# Fitting a nanobody to a PIN-family toxin

An arginine stands on a helix of the target, just beyond a glycine-rich loop, with hydrophobic side chains and acidic residues nearby. The target is a putative PIN-family toxin component of a toxin-antitoxin system from Candidatus Roizmanbacteria, and the binder is a 116-residue nanobody.

Target sequence: MIKVVLDTNIIVSAIVFGGKPRDIIYLIQEGKVQAFVSSFILYELKEVLTKKFNFNDEKLSEVEDLINKNFVSVSPKDSLKMIKSYPIDNKILEVAVESKADYLITGDKKHILPLKKIRKTKIVLAEEFLLTIKKGRSL

Starting nanobody: EVQLVESGGGQVETGGSLRLSCQASGSLFSHMDLAWFRQRPGKEREFVATITGLLSLATYGSSVKGRFTISRDNAKSTVYLQMNSLKPEDTAVYYCYAVVWGRESWGQGTQVTVSS

The two are predicted to dock like this:
Amino acid sequence: MIKVVLDTNIIVSAIVFGGKPRDIIYLIQEGKVQAFVSSFILYELKEVLTKKFNFNDEKLSEVEDLINKNFVSVSPKDSLKMIKSYPIDNKILEVAVESKADYLITGDKKHILPLKKIRKTKIVLAEEFLLTIKKGRSL
Amino acid sequence: EVQLVESGGGQVETGGSLRLSCQASGSLFSHMDLAWFRQRPGKEREFVATITGLLSLATYGSSVKGRFTISRDNAKSTVYLQMNSLKPEDTAVYYCYAVVWGRESWGQGTQVTVSS
């Protein structure tokens, strides 16, 4: 099963705006793709939804339930201090390394996407990921 | 392909209420983003309301906000449009719309006529 990590803004886009990020969430809900998250990513997600999108406690609880039901939680053991990107961005990279993800899906064209890869994890846009899945299997 | 069947259209007086329903065929209704569009006489099709598959987040066109309510019932594979405080300007063919996996589907439309 393909293993993925979604950066926080991909999850925000899936919840709030839709499009390619939402299609990926549906693949995860259907069990066709295995997704990983950390407590830091979940915290950051709730902070963005609260502060930028005015989600109340009831909606935030629904988001947490969605994540807990469909994502596998990991706690990265290795801080990987050798990763010299912005310190906050290291948190997503640590999840990708810890989970041995096949893909890290991000829209961050400035800091994360230019890395192309970390260990075996390929770093791609949501559209690029979906094209890969389409070629590898019938949707 | 998703098939969409609207119902609940009809004739109603100004100030009245009407509830449109749209039943979707196929699996994965809970993943569909659903919307209502309308086409008024002599006008292009325009957005009315949408409700996301994920977390059922609703958004409305400015001309209907506060008067119309979109909702969904995943168990019945049905999306609804509750239309209150109807005006003659709401007279239109109302279309159900669904998106899943980037694929769009449209219903045949149902006529709503609001008389003075």
């Amino acid at each position: 099963m393909i293993k993925v990590v979604l950066d926080t803004n991909i999850i925000v886009s899936a919840i709030v705006f839709g499009g390619k990020p939402r299609d990926i969430i549906y693949l995860i809900q259907e069990g066709k793709v295995q997704a990983f998250v950390s407590s830091f990513i979940l915290y950051e997600l709730k902070e963005v939804l609260t502060k930028k999108f005015n989600f109340n406690d009831e909606k935030l609880s629904e988001v947490e339930d969605l994540i807990n039901k469909n994502f596998v939680s990991v706690s990265p053991k290795d801080s990987l201090k050798m990763i010299k990107s912005y310190p906050i961005d290291n948190k997503i990279l640590e999840v990708a390394v810890e989970s041995k993800a096949d893909y890290l899906i991000t829209g961050d064209k400035k800091h994360i996407l230019p890395l192309k890869k970390i260990r075996k994890t390929k770093i791609v846009l949501a559209e690029e990921f979906l094209l890969t899945i389409k070629k590898g299997r019938s949707l | 392909e998703v098939q969409l069947v609207e119902s609940g259209g009809g004739q109603v007086e100004t100030g009245g209420s009407l509830r449109l329903s749209c039943q979707a065929s196929g699996s994965l209704f809970s993943h569909m983003d659903l919307a209502w569009f309308r086409q008024r006489p002599g006008k292009e099709r325009e957005f009315v309301a949408t409700i996301t598959g994920l977390l059922s987040l609703a958004t409305y066109g400015s001309s209907v906000k506060g008067r119309f309510t979109i909702s969904r019932d995943n168990a019945k594979s049905t999306v609804y449009l509750q239309m209150n405080s109807l005006k003659p300007e709401d007279t239109a063919v109302y279309y159900c719309y669904a998106v899943v996996w980037g694929r769009e589907s449209w219903g045949q439309g149902t006529q709503v006529t609001v008389s003075s």

Every structure and outcome here comes from computation, not from measurement. Residues are numbered sequentially along each chain, without an antibody numbering scheme. Each round makes substitutions in the current lead, the best design so far, and is judged against it.

## Round 1: S56T

Predicted affinity following S56T turns out about the same. The substitution adds a methyl group to a small hydroxyl side chain in CDR2, the nanobody's second binding loop. Neither version can be placed reliably on the target, so there are no contacts to compare. The starting design remains the current lead.

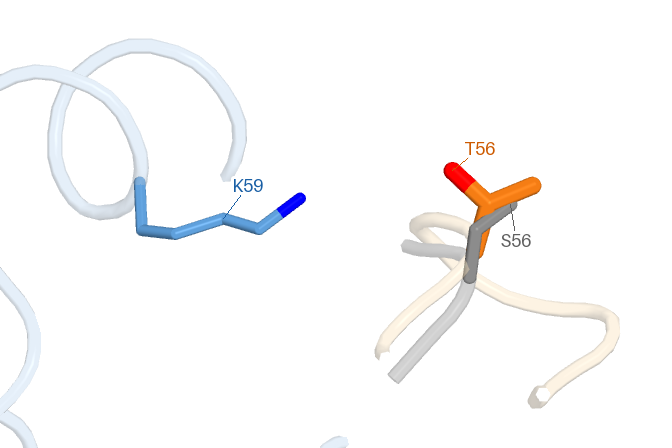
S56T is shown with target Lys59, with the old side chain in gray, the new one in orange and the target in blue. Throughout, dashed lines are the polar contacts of just the one model drawn; a bond that most other predictions lack is treated as absent in the text.

## Round 2: L57Y

The L57Y variant, set against the current lead, is predicted to be a far stronger binder. The previously unplaced nanobody now takes a definite position, with Tyr57 of CDR2 resting against target Val16 and Phe55. A broad aromatic ring plausibly covers this hydrophobic patch better than branched leucine does. L57Y is carried forward.

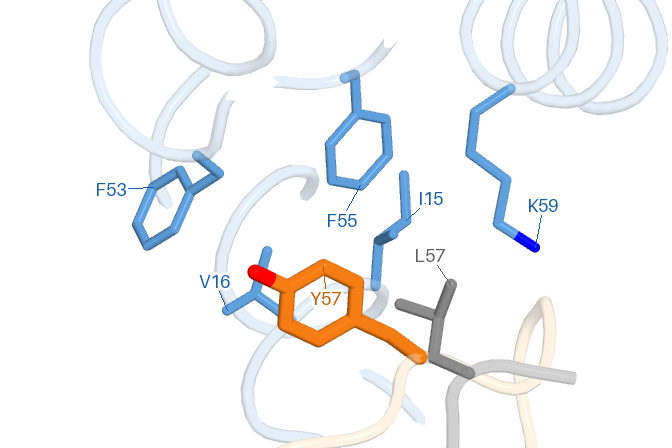
L57Y is shown with target Ile15, Val16, Phe53, Phe55 and Lys59.

## Round 3: T52L+L55V+Y57T

After T52L+L55V+Y57T, the binder is expected to show a large loss in affinity. In the current lead's CDR2, Thr52 hydrogen-bonds to the backbone of target Ile15 and lies against target Phe17. Binder Leu55 meets target Ile15 and Val63, while its backbone bonds to target Lys59.

The variant removes the hydroxyl at 52, shortens the side chain at 55 and gives up the ring at 57, and it has no dependable binding position. Any of these changes could be responsible, and none is kept.

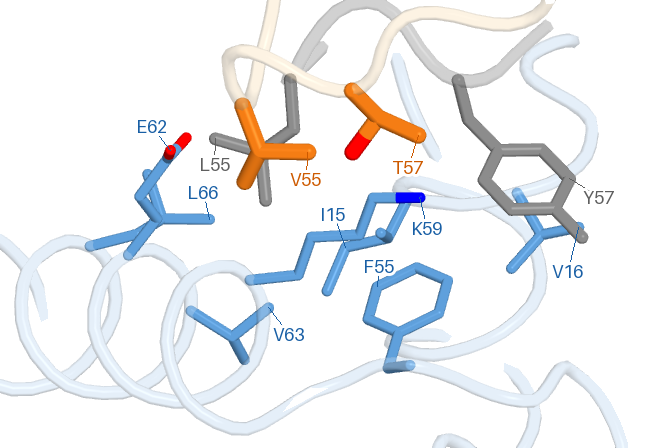
L55V and Y57T are shown with target residues including Ile15, Val16, Phe55 and Val63.

## Round 4: H31Y+T52Y

All told, the H31Y+T52Y variant is modelled as binding far more weakly. His31, in the binder's CDR1, lies against target Tyr26 and hydrogen-bonds to it through the backbone. With tyrosines at 31 and 52, the nanobody's placement becomes uncertain. A large ring may not fit where binder Thr52 approaches the target backbone, although the effects of the substitutions cannot be separated. The current lead stands.

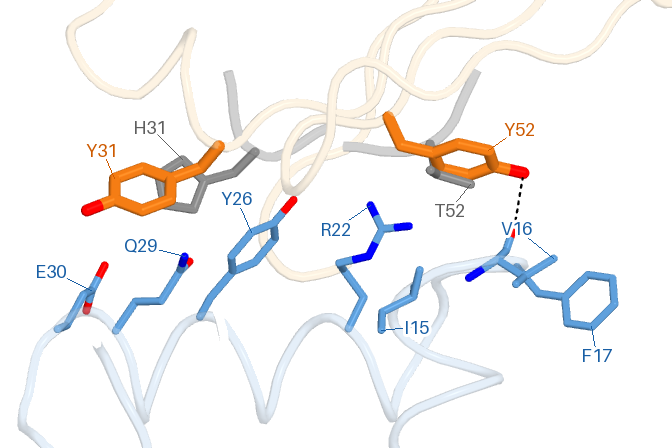
H31Y and T52Y are shown with target residues including Ile15, Phe17, Tyr26 and Glu30.

## Round 5: D33Y+T52L+Y57V

Computed affinity following D33Y+T52L+Y57V turns out far lower. Asp33 of CDR1 forms a salt bridge with target Arg22 and a hydrogen bond to the backbone of target Gly19. Tyrosine cannot supply that negative charge, and the other substitutions remove the binder's Thr52 hydroxyl and Tyr57 ring. No well-defined complex remains, perhaps because polar and hydrophobic anchors go together. The variant is discarded.

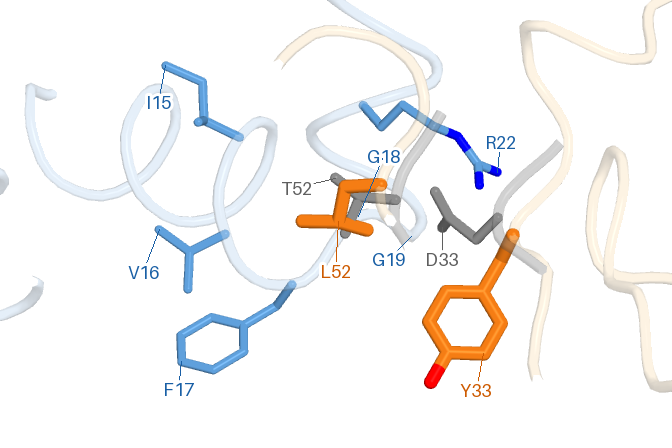
D33Y and T52L, laid onto the earlier design's pose, are shown with target Ile15 through Gly19 and Arg22.

## Round 6: L54F+Y57F

Set against the current lead, L54F+Y57F is a far weaker binder in the prediction. Leu54 of CDR2 nestles among target Ala14, Ile15, Ile25 and Leu66, whereas the variant has no settled position. Phenylalanine may be too bulky for that hydrophobic recess. Alternatively, the hydroxyl of binder Tyr57 may matter as well as its ring. Neither substitution is retained.

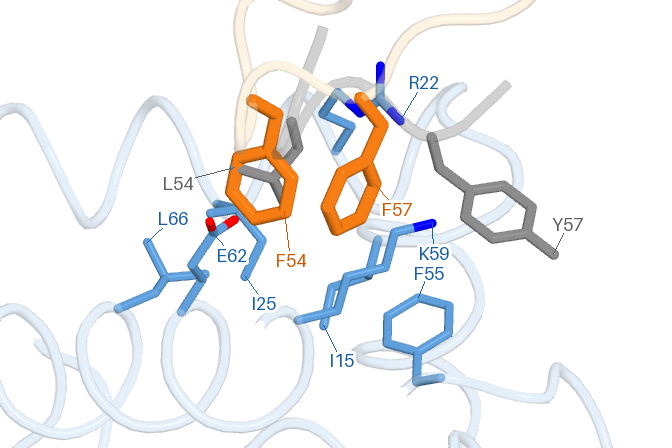
L54F and Y57F are shown with target residues including Ile15, Ile25, Phe55 and Leu66.

## Round 7: S30K+L54M+L55F

After S30K+L54M+L55F, the binder shows a large drop in predicted affinity. Ser30 of CDR1 only grazes target Tyr26, while binder Leu54 and Leu55 cover the hydrophobic surface around target Ile15. The variant adds a positive charge and reshapes both leucine positions, and it cannot be docked with confidence. The contacts do not reveal which change is responsible. The current lead is unchanged.

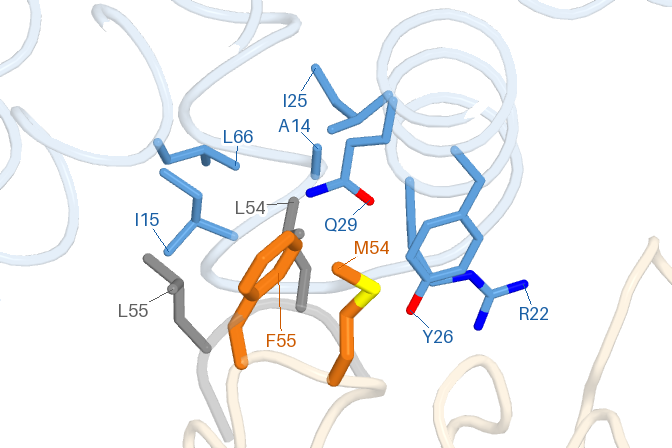
L54M and L55F, laid onto the earlier design's pose, are shown with target residues including Ala14, Ile15, Ile25 and Leu66.

## Round 8: D33L+G53V

Overall, the D33L+G53V variant is predicted to bind much more weakly. Leucine resembles aspartate in outline but can neither pair with target Arg22 nor accept a hydrogen bond from target Gly19 through its side chain. Gly53 of CDR2 just brushes target Tyr26, and valine there may crowd or strain the loop. Either change could explain why no reliable complex forms, and both are dropped.

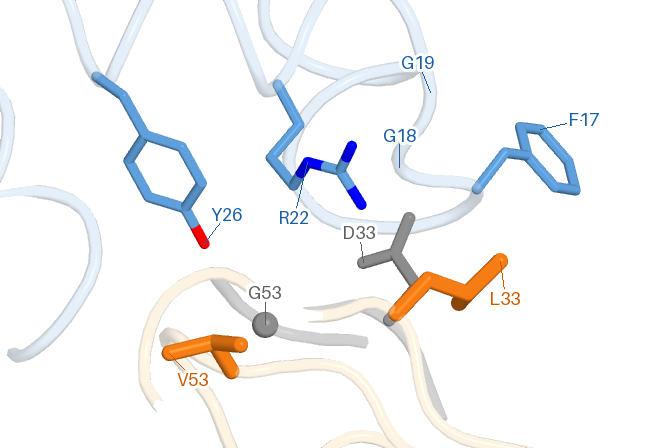
D33L and G53V, laid onto the earlier design's pose, are shown with target Phe17, Gly18, Gly19, Arg22 and Tyr26.

## Round 9: D33N+G53Y+L54I

Modelled affinity following D33N+G53Y+L54I turns out far lower. Asparagine can still hydrogen-bond but lacks the charge that complements target Arg22. In CDR2, tyrosine adds considerable bulk at 53, and isoleucine moves the branch point at 54. The binding position is again uncertain, so the cause cannot be assigned. The L57Y design remains the current lead.

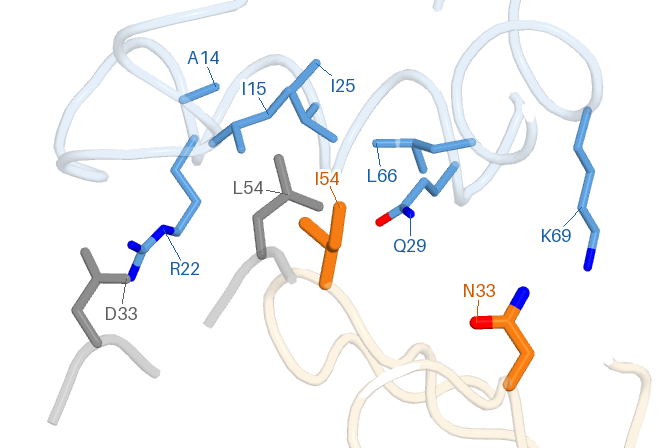
L54I and D33N are shown with target residues including Ala14, Ile15, Arg22, Ile25 and Leu66.

## Round 10: H31R+S56G

The H31R+S56G variant, compared with the current lead, is predicted to be a stronger binder. Binder Arg31 preserves histidine's packing and backbone hydrogen bond with target Tyr26, and it also reaches target Glu30, lying against it and forming a salt bridge. Binder position 56 makes only glancing contact with target Lys59 as either serine or glycine.

The new charge pair is the likelier explanation, though glycine could also ease the CDR2 backbone. Both substitutions are carried forward.

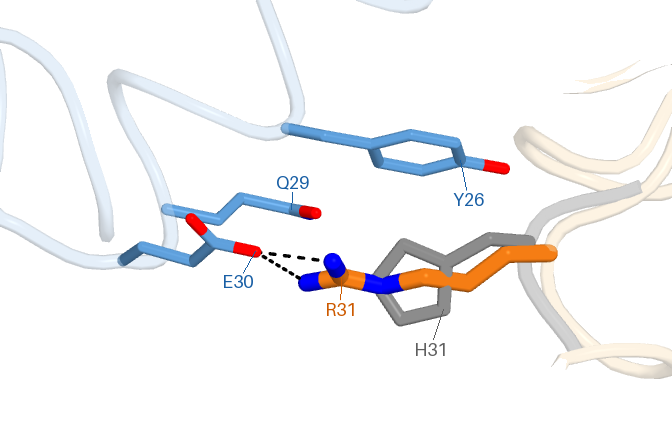
H31R is shown with target Tyr26, Gln29 and Glu30.

## Round 11: G53A+L55F+V100L

After G53A+L55F+V100L, the binder is expected to gain affinity over the current lead. Binder Phe55 keeps leucine's contacts with target Ile15, Val63 and Lys59 and extends to Glu62 and Leu66. In CDR3, Val100 lies against target Arg22, whereas its replacement, Leu100, meets target Tyr26. Binder Ala53 lightly touches both of those residues.

Other binder residues adjust. Leu54 exchanges target Leu66 for Arg22, Arg31 stops packing against target Glu30 but keeps the salt bridge, and Tyr57 loses a hydrogen bond to the backbone of target Phe53.

Wider hydrophobic coverage may outweigh these losses, but no substitution can take sole credit. L55F also appears in round 7, so that result probably reflects its companions or the earlier background. All three substitutions enter the current lead.

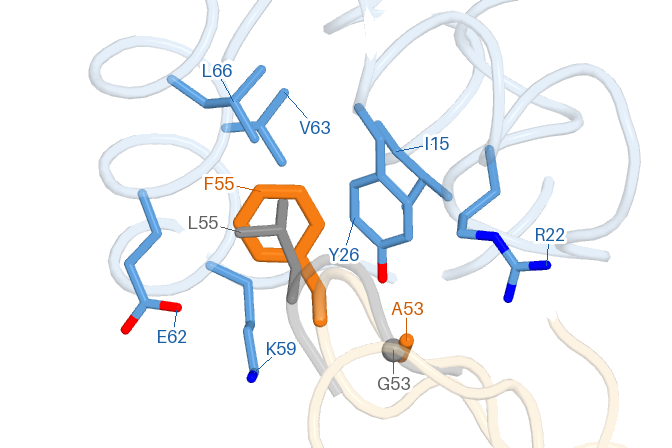
L55F and G53A are shown with target residues including Ile15, Arg22, Tyr26, Glu62, Val63 and Leu66.

## Round 12: W101M

All told, the W101M variant is computed to bind far more weakly. Trp101 of CDR3 spreads across target Asp23, Tyr26 and Leu27, with a backbone hydrogen bond to Asp23. Methionine keeps all of this except, in this model, the Leu27 contact. A thin, flexible chain is probably a poor substitute for the broad, rigid indole against this helix. Trp101 stays.

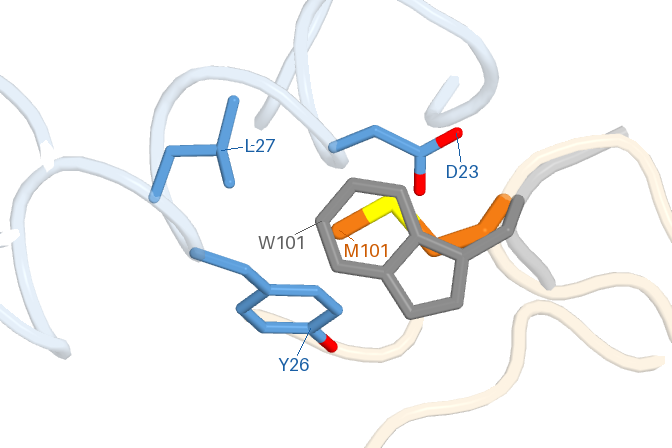
W101M is shown with target Asp23, Tyr26 and Leu27.

## Round 13: D33G

Predicted affinity following D33G turns out far lower. Binder Asp33 touches target Gly18, bonds to the Gly19 backbone and pairs with Arg22. Glycine instead makes a backbone-to-backbone hydrogen bond with target Phe17, and the nanobody shifts, bringing its Ala35 against that residue.

Binder Arg31 loses its bonds to target Tyr26 and Glu30 and pairs with Asp23, close to the like charge of target Arg22. Binder Thr52 loses its bond to target Ile15. This isolated substitution suggests that Asp33 holds the wider interface in register, and the current lead keeps it.

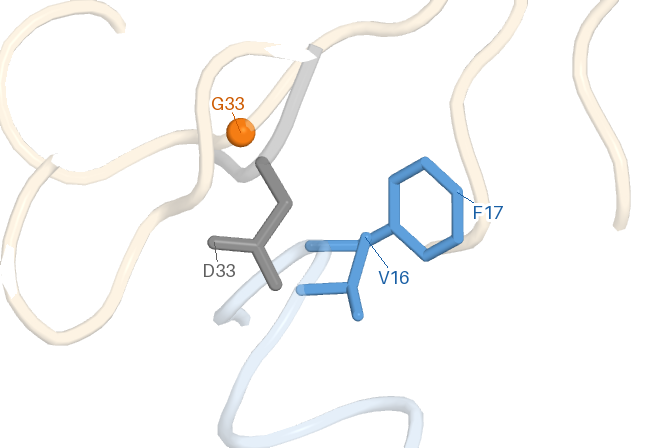
D33G is shown with target Val16 and Phe17, with the old binder laid onto the new pose.

## Round 14: F55H

The F55H variant, set against the current lead, is modelled as a far weaker binder. Binder Phe55 occupies a largely nonpolar surface formed by target Ile15, Val63 and Leu66, with Glu62 alongside. With histidine there, no trustworthy placement survives. Since both leucine and phenylalanine support a defined complex, the position appears to need hydrophobicity more than a ring as such. The substitution is rejected.

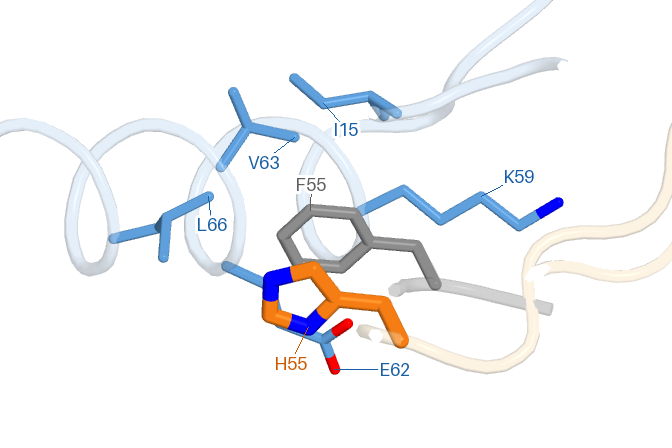
F55H is shown with target Ile15, Lys59, Glu62, Val63 and Leu66.

## Round 15: M32L+T52V+W101M

After M32L+T52V+W101M, the binder is expected to suffer a large loss in affinity. Met32 of CDR1 skims target Arg22 and Tyr26, and leucine skims only Arg22. Binder Val52 still lies against target Val16 and Phe17 and adds Gly18, but it lacks threonine's hydrogen bond to the Ile15 backbone.

Binder Met101 here keeps all of tryptophan's partners, including target Leu27, so the contacts alone do not show its cost. W101M is unfavorable by itself in round 12, and the missing hydroxyl may add to the penalty. The current lead stands.

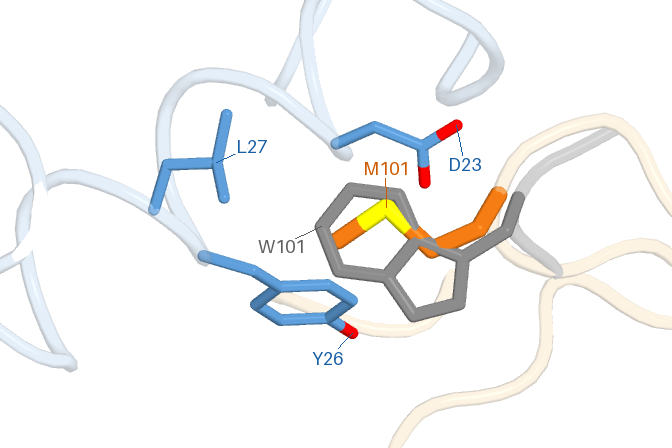
W101M is shown with target Asp23, Tyr26 and Leu27.

## The resulting design

The best design overall is the one from round 11, carrying H31R+G53A+L55F+S56G+L57Y+V100L. It has a confidently modelled interface and is predicted to bind far better than the starting nanobody.

Final sequence: EVQLVESGGGQVETGGSLRLSCQASGSLFSRMDLAWFRQRPGKEREFVATITALFGYATYGSSVKGRFTISRDNAKSTVYLQMNSLKPEDTAVYYCYAVLWGRESWGQGTQVTVSS

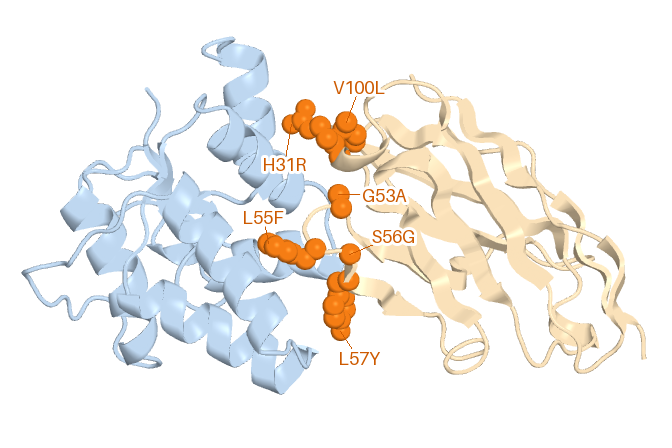
The whole final complex is shown with the target in pale blue, the binder in pale orange and the side chains that differ from the start as orange spheres.

## What this target wants from a binder

The predictions favor a CDR2 that covers the target's hydrophobic surface. Binder Leu54 fits among target Ala14, Ile15, Arg22 and Ile25. A large nonpolar residue at binder 55 spans target Ile15, Val63 and Leu66, and binder Tyr57 meets target Val16, Phe53 and Phe55. Binder Thr52 adds a small hydroxyl side chain that bonds to the target backbone.

In CDR1 they favor complementary charges, with Asp33 facing target Arg22 and Arg31 facing target Glu30. In CDR3 they favor the broad ring of Trp101 across target Asp23, Tyr26 and Leu27, accompanied by binder Leu100 against Tyr26 and a backbone hydrogen bond from binder Val99 to Arg22.

Single substitutions argue most clearly against removing the acid at binder 33, placing a polar ring at 55 or slimming the side chain at 101. Combined substitutions suggest, less certainly, that it is also best to avoid replacing binder Thr52, Leu54 or Tyr57, and to keep position 53 small.